# Reading an antibody interface with a winged helix-turn-helix protein

The target, a winged helix-turn-helix domain-containing protein from unclassified Acidobacteriota: MGVTIDQDIGQMAGAIWHALNPHGELSLAQLKKLVEGKKGPVFDWAIGWLTREGKVVIIPKKHSFNIRLK

The starting antibody Fv: VH: EVQLLESGGGLVQPGGSLRLSCAASGFTFSDSKMSWVRQAPGKGLEWVSSISPTTGSTYYADSVKGRFTISRDNSKNTLYLQMNSLRAEDTAVYYCARMNFPVSSKRKGKDVWGQGTTVTVSS VL: QAVLTQPASLSASPGASASLTCTLRSGLSVSDVDIYWYQQKPGSPPQYLLRYFDDFFKQQGSGVPSRFSGSKDASANAGILLISGLQSEDEADYYCMIAQQGIKVFGGGTKLTVL

Backbone model:
């Protein structure tokens, strides 16, 4: 209800971390499904934040991207 | 209706090999991370290996690394564990499991485990 | 040393509460990990109970009663499974587990006796 975009990004970044730890490397599509980031760009912004912080590695594949914790 | 059924256990001598199978039904196998967990007689649980659904990434406990190979055949809804260079300490019940780690408090966390198959490594 | 240490056994009375601990070895901090809890009854495979990181990131297993809850004791470097209102069917082995980058480690388990 009173959640700001900054708080949404932070919560999403946390959810991403909690998904990657037990699962290991995932595709971005699988990760997005696990963290239920269906609406708006918050998932992508959280990925950008985590990448900027050096917390994740984005791995290009032929037709997709994978991601893991650094 | 969600079921996992392990097979392929048995008695084998040290240094031998076995291949375990796990038949899955009642869920979308190709979307699921699958794991093997073992339990030695009278002992606790030990995670052995996991395989990611679409990436195919594999993970192994240090105790089995280099000796065991996890694989899956999505067309047959079957998980495999190839066990080579078996040792007495590999004696255990081997469980096949779908360990679901959802992060949302709204989504129910529900694992599915088989009944296990017994591997005995003995001379 | 073991990554996770649990007491071998614990006894508690029906209707009381049981507090099962899962202590991380030095070099690991309980504040940095999700703690997963499993129940296993004799002759059966384990059953997932819950995960606990903090009050914001926690998750109850499907069909697991709310009298099962997780917490952490940072000063003891331990995860805690609290079972309130103990019932006879809660008599079981309880395992904690942590996961890091796809690798999982179970504790040795605690046998809970309800008497």
């Amino acid at each position: 209800m009173g959640v700001t975009i900054d708080q949404d990004i932070g919560q999403m970044a946390g959810a991403i971390w909690h998904a990657l730890n037990p699962h290991g490397e995932l595709s971005l599509a699988q990760l997005k499904k696990l963290v239920e980031g269906k609406k708006g760009p918050v998932f992508d912004w959280a990925i950008g934040w985590l990448t900027r912080e050096g917390k994740v590695v984005i791995i290009p594949k032929k037709h997709s991207f994978n991601i893991r914790l650094k | 209706e969600v079921q996992l059924l392990e097979s392929g256990g048995g008695l084998v001598q040290p240094g031998g090999s076995l291949r375990l199978s796990c038949a899955a039904s009642g869920f979308t196998f190709s979307d699921s991370k699958m794991s093997w967990v073992r339990q030695a007689p009278g002992k606790g649980l030990e995670w052995v290996s996991s395989i990611s659904p679409t990436t195919g990434s594999t993970y192994y406990a240090d105790s089995v690394k280099g000796r065991f190979t996890i694989s899956r055949d999505n067309s047959k809804n079957t998980l495999y564990l190839q066990m080579n260079s078996l040792r007495a300490e590999d004696t255990a019940v081997y469980y096949c499991a779908r360990m679901n780690f959802p992060v949302s408090s709204k989504r129910k966390g529900k694992d599915v485990w088989g009944q296990g198959t017994t591997v005995t490594v003995s001379s | 040393q073991a990554v996770l240490t649990q007491p071998a056994s614990l006894s508690a009375s029906p209707g009381a509460s049981a507090s099962l601990t899962c202590t991380l070895r030095s070099g690991l901090s309980v504040s940095d990990v999700d703690i997963y809890w499993y129940q296993q009854k004799p002759g059966s495979p384990p059953q997932y109970l819950l995960r606990y990181f903090d009050d914001f990131f926690k998750q109850q297993g499907s069909g697991v009663p709310s009298r099962f809850s997780g917490s952490k004791d940072a000063s003891a470097n331990a995860g805690i499974l609290l079972i309130s209102g103990l019932q006879s069917e809660d008599e079981a082995d309880y395992y904690c587990m942590i996961a890091q980058q796809g690798i999982k480690v179970f504790g040795g388990g605690t046998k809970l006796t309800v008497l």

The site centres on a target helix running through His18, Asn21, Pro22 and His23. It continues over a strand bearing Glu25 and Leu26 to a second helix with Gln30 and Lys33, and a loop with Glu36.

Antibody residues carry H: for the heavy chain or L: for the light chain and are numbered sequentially along each. Target residues have no prefix. Every structure and outcome here is a computer prediction, and no binding has been measured.

## The light-chain loops and the heavy-chain flank

Q: What happens when H:Thr55 in CDR-H2 changes to Gln and L:Gly102 in CDR-L3 to His?

A: The pair is predicted to weaken binding. The longer glutamine leaves Leu26 for Lys61. The histidine reaches His23 and Gly24 but gives up glycine's backbone hydrogen bond with Asn21. CDR-H3 gains contact with Leu34, while heavy-chain hydrogen bonds to Pro22 and Gln30 disappear. Small residues may fit better here, though either change could be responsible.

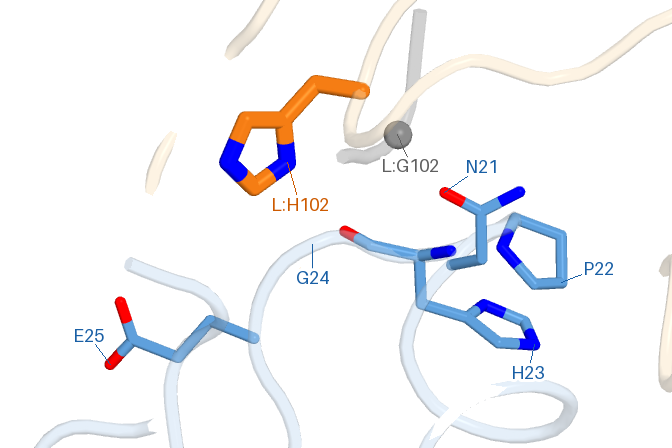
L:Gly102 to His beside Asn21 through Glu25, with the old side chain gray, the new one orange and target residues blue. Each close-up shows one of several predicted models, with close polar atoms joined by dashes; the text counts only contacts that most of the models share.

Q: What about L:Phe57 to Trp in CDR-L2, with L:Ala99 to Ser in CDR-L3?

A: Predicted binding stays about the same. Tryptophan covers Gly14, Ala15 and His18, as phenylalanine does. Serine stays against Pro22 and adds hydrogen bonding to Asn21, which may only repay the cost of shedding water. Neither change is kept.

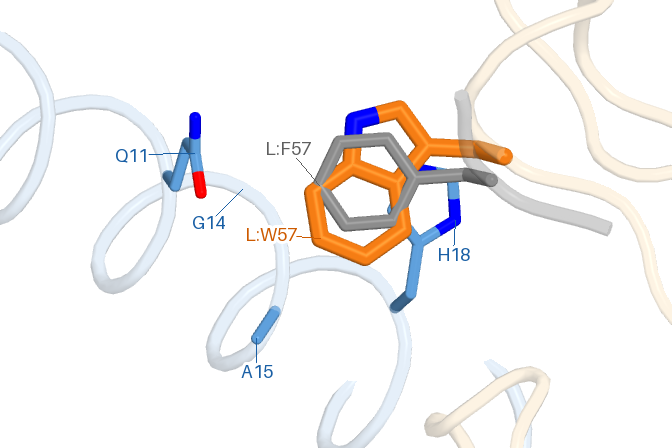
L:Phe57 to Trp beside Gly14, Ala15 and His18.

Q: How does a variant with H:Arg107 to Lys in CDR-H3 and L:Val33 to Thr in CDR-L1 fare?

A: It leaves predicted binding essentially unchanged and is set aside. Arginine's salt bridge to Glu36 is lost, and neither residue at L:33 holds a steady contact. The bridge seems dispensable, as ion pairs exposed to water often are.

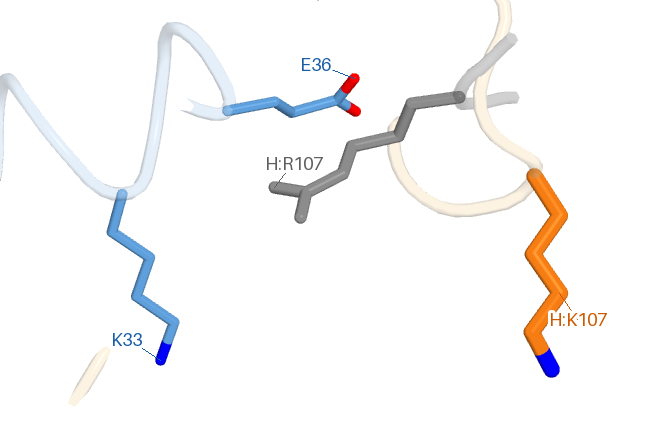
H:Arg107 to Lys with the target's Lys33 and Glu36.

Q: Within CDR-L1, what follows from L:Asp32 to Lys and L:Asp34 to Tyr?

A: Together they are predicted to weaken binding, so the starting design remains the current lead. L:32 only grazes the target either way, and tyrosine still hydrogen-bonds to His18. Farther off, H:Lys33 loses its bond to Pro22 and its packing against His23, and H:Thr54 its bond to Gln30. Added bulk or lost negative charge may shift how the antibody sits.

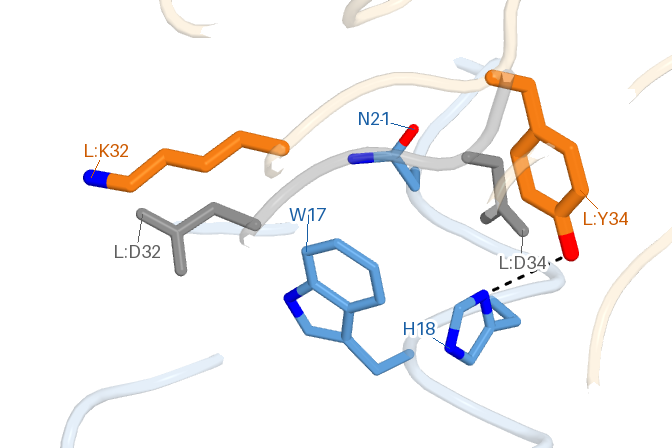
L:Asp34 to Tyr and L:Asp32 to Lys near Trp17, His18 and Asn21.

Q: And in CDR-L3, L:Gln100 to Asp with L:Gln101 to Lys?

A: This variant is predicted to strengthen binding and becomes the current lead. L:100 remains marginal beside Asn21. Lysine preserves the backbone bonds to Asn21 and the contact with Leu69, and now also lies against Lys70 and hydrogen-bonds to its backbone. That reach plausibly helps, although the two changes are not separated. Elsewhere, H:Ser57 gains a bond to Glu25, while H:Lys33 loses its bond to Pro22 and L:Phe53 leaves Trp17.

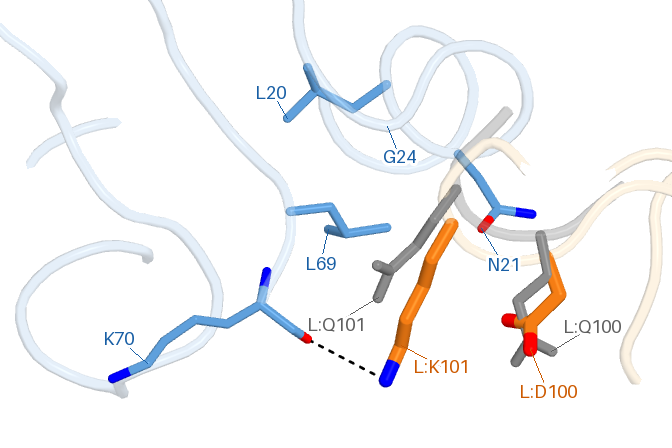
L:Gln101 to Lys and L:Gln100 to Asp near Asn21, Leu69 and Lys70.

## Around His18 and along CDR-H2

Q: What does L:Phe53 to Met do in CDR-L2?

A: The change is predicted to weaken binding and is dropped. Both side chains rest against His18, so the contacts alone do not explain it. A flat ring may meet histidine better than a flexible chain does.

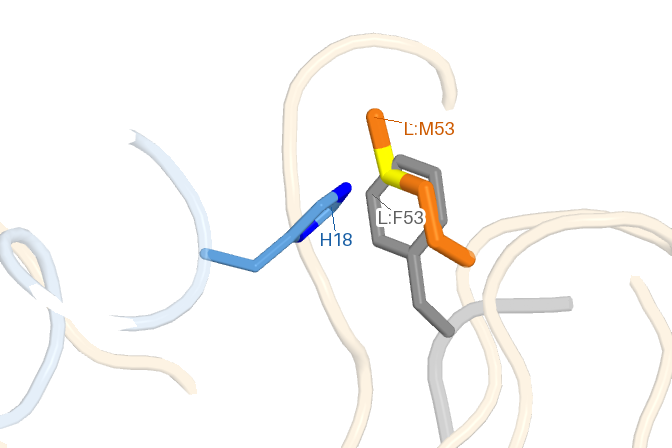
L:Phe53 to Met beside His18.

Q: Suppose L:Phe53 changes to Tyr, along with H:Ser52 to Ile in CDR-H2?

A: Binding is predicted to strengthen, and both changes enter the current lead. Tyrosine keeps a ring against His18. Where serine only brushes Glu25, isoleucine settles against His23, although H:Lys33 and H:Asn100 lose hydrogen bonds to that residue. The added nonpolar surface may outweigh those losses.

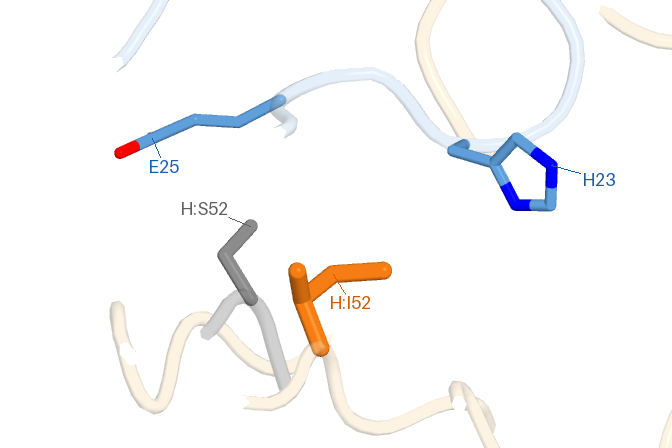
H:Ser52 to Ile beside His23 and Glu25.

Q: Next door in CDR-H2, what comes of H:Pro53 to Thr?

A: It is predicted to strengthen binding and is carried forward. Proline skims Gln30, and threonine has no steady contact, so the effect looks indirect. H:Asp31 gains a hydrogen bond to Gln30 and a salt bridge to the target's Lys33, and H:Ile52 now meets Leu26. Removing proline's backbone constraint may let these neighbours settle.

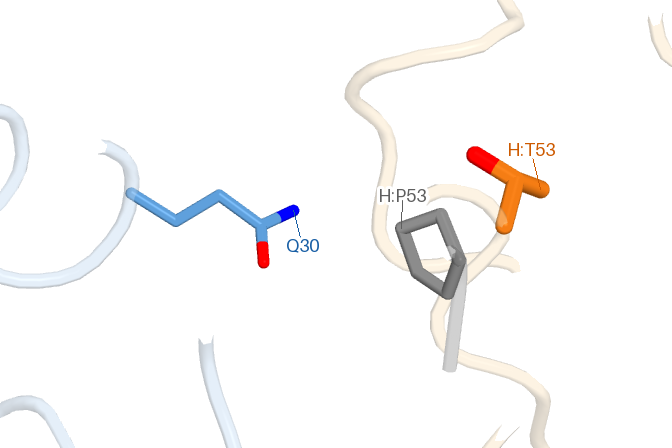
H:Pro53 to Thr near Gln30.

Q: Back in CDR-L1, what is the effect of L:Asp34 to Phe?

A: It is predicted to weaken binding sharply and is discarded. Aspartate touches His18 and hydrogen-bonds to it. With phenylalanine the complex cannot be modelled reliably, so there are no new contacts to read. The position probably needs a hydrogen-bonding group, which tyrosine retains and phenylalanine lacks, and it may also resist bulk.

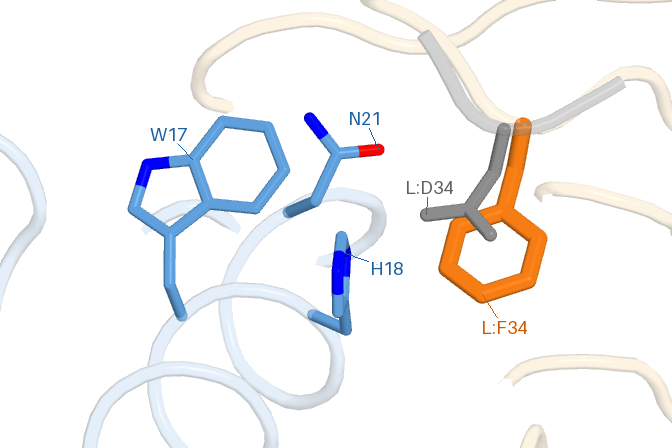
L:Asp34 to Phe with Trp17, His18 and Asn21.

Q: What if CDR-H2 takes both H:Ile52 to Gln and H:Thr55 to Gln?

A: Predicted binding weakens, and the current lead stands. H:Gln52 trades contact with Leu26 for hydrogen bonds to the backbone of His23 and Glu25. H:Gln55 loses threonine's hold on Leu26, Ser27 and Asn66. The bonds to Gln30 and the salt bridge to the target's Lys33 also go. Long polar side chains appear to be poor substitutes for branched ones around Leu26.

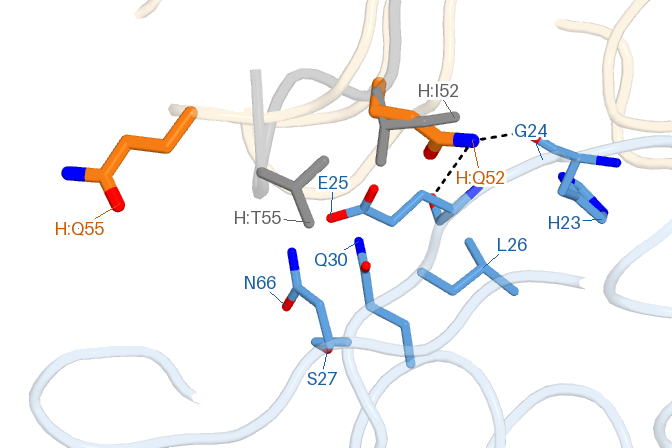
H:Ile52 to Gln and H:Thr55 to Gln near His23, Glu25, Leu26, Ser27 and Asn66.

Q: How does the light chain respond to L:Tyr53 to Phe with L:Asp100 to Glu?

A: Predicted binding holds level, and neither change is adopted. Either ring lies against His18, and either acid only grazes Asn21. The tyrosine hydroxyl seems unimportant, which suggests, without proving, that isoleucine supplies the gain when H:Ile52 and L:Tyr53 arrive together.

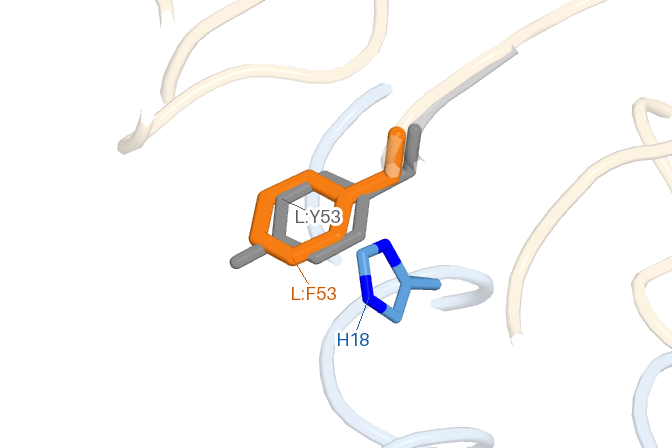
L:Tyr53 to Phe beside His18.

## The heavy chain from His23 to the second helix

Q: What does H:Arg107 to Lys do on its own in the current lead?

A: It makes no clear difference to predicted binding, so arginine stays. Here arginine merely brushes the target's Lys33. Lysine hydrogen-bonds to that residue's backbone, while H:Ser57 loses its bond to Glu25. The position again seems to accept either basic side chain.

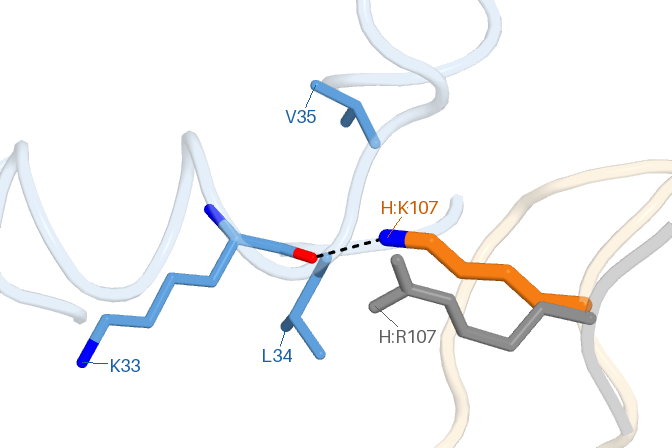
H:Arg107 to Lys near the target's Lys33, Leu34 and Val35.

Q: What about H:Tyr59 to Leu in CDR-H2?

A: Binding is predicted to remain much the same, and tyrosine is retained. Tyrosine lies over His23 and Gly24 and bonds to the backbone of His23 and Glu25, whereas leucine scarcely reaches His23. At Gln30, H:Thr54 lets go and H:Asp31 switches to bonding through its backbone. The contacts do not explain why these losses cost so little.

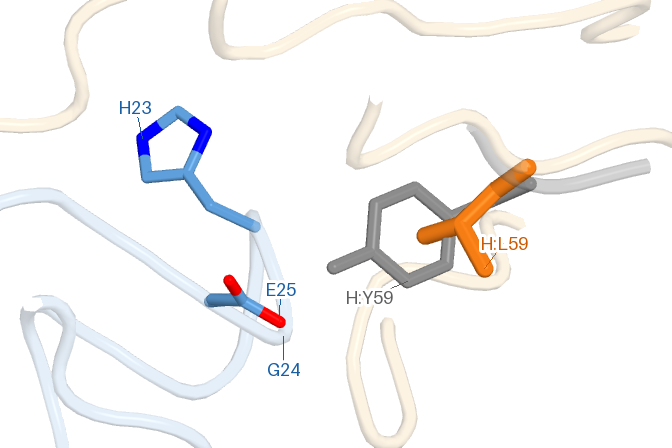
H:Tyr59 to Leu beside His23, Gly24 and Glu25.

Q: In CDR-H1, what follows from H:Lys33 to Gln?

A: The change is about neutral for predicted binding and is not kept. Glutamine touches His23 and Leu26 just as lysine does, so the positive charge appears unnecessary. H:Asp31 and H:Thr54 lose their hydrogen bonds to Gln30 without evident penalty.

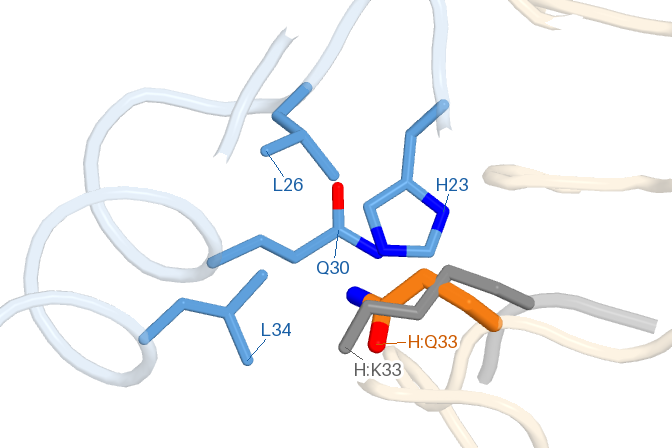
H:Lys33 to Gln among His23, Leu26, Gln30 and Leu34.

Q: What happens with H:Asp31 to Tyr in CDR-H1 and H:Asn100 to Pro in CDR-H3?

A: The pair is predicted to weaken binding greatly and is rejected. Tyrosine lies against Gln30 and the target's Lys33 but loses the hydrogen bond and salt bridge. Proline, which has no amide hydrogen and restricts the loop, loses asparagine's backbone bond to His23. Neighbours gain contacts at Pro22 and His23 while shedding others at Leu26, Gln30 and Asn66. Lost charge pairing, a distorted loop or both could be the cause.

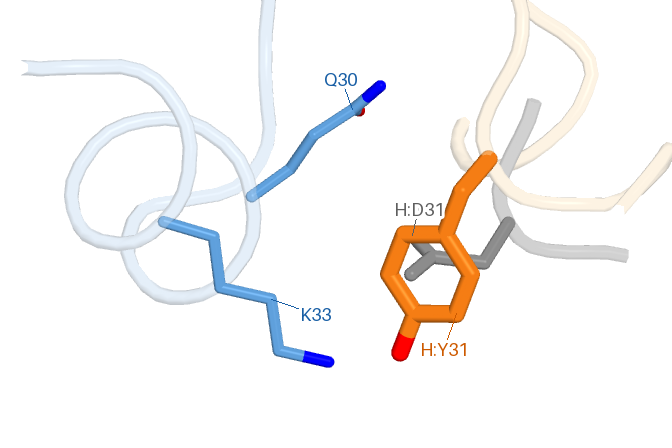
H:Asp31 to Tyr beside the target's Gln30 and Lys33.

## The whole interface

The best design carries H:Ser52 to Ile, H:Pro53 to Thr, L:Phe53 to Tyr, L:Gln100 to Asp and L:Gln101 to Lys. Together these are predicted to strengthen binding greatly over the start, with a confidently modelled interface.

Its sequence: VH: EVQLLESGGGLVQPGGSLRLSCAASGFTFSDSKMSWVRQAPGKGLEWVSSIITTTGSTYYADSVKGRFTISRDNSKNTLYLQMNSLRAEDTAVYYCARMNFPVSSKRKGKDVWGQGTTVTVSS VL: QAVLTQPASLSASPGASASLTCTLRSGLSVSDVDIYWYQQKPGSPPQYLLRYYDDFFKQQGSGVPSRFSGSKDASANAGILLISGLQSEDEADYYCMIADKGIKVFGGGTKLTVL

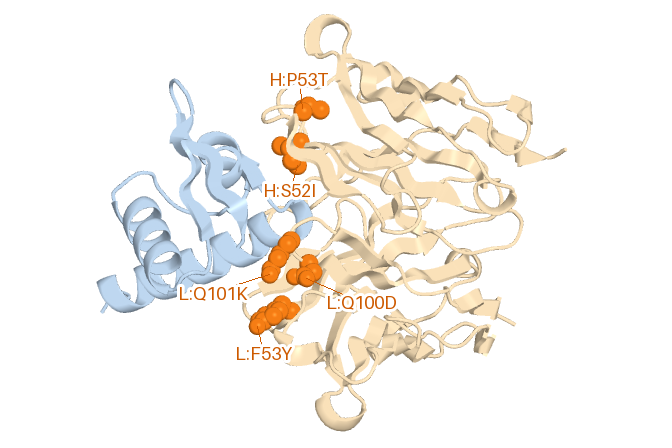
The final complex, with the target pale blue, the antibody pale orange and side chains that differ from the start as orange spheres.

Around His18, the predictions favor a small hydrogen-bonding aspartate at L:34 and aromatic rings at L:53 and L:57. In CDR-L3 they favor backbone bonds to Asn21, with glycine at L:102 and a lysine at L:101 reaching Lys70. On the heavy chain they favor branched side chains at H:52 and H:55 against Leu26, threonine over proline at H:53, and probably an acid at H:31 facing the target's Lys33. H:33, H:59 and H:107 tolerate the replacements tried.

The predictions argue against phenylalanine at L:34 and methionine at L:53. Less certainly, because these changes come in pairs, they also argue against tyrosine at L:34 or H:31, glutamine at H:52 or H:55, histidine at L:102 and proline at H:100.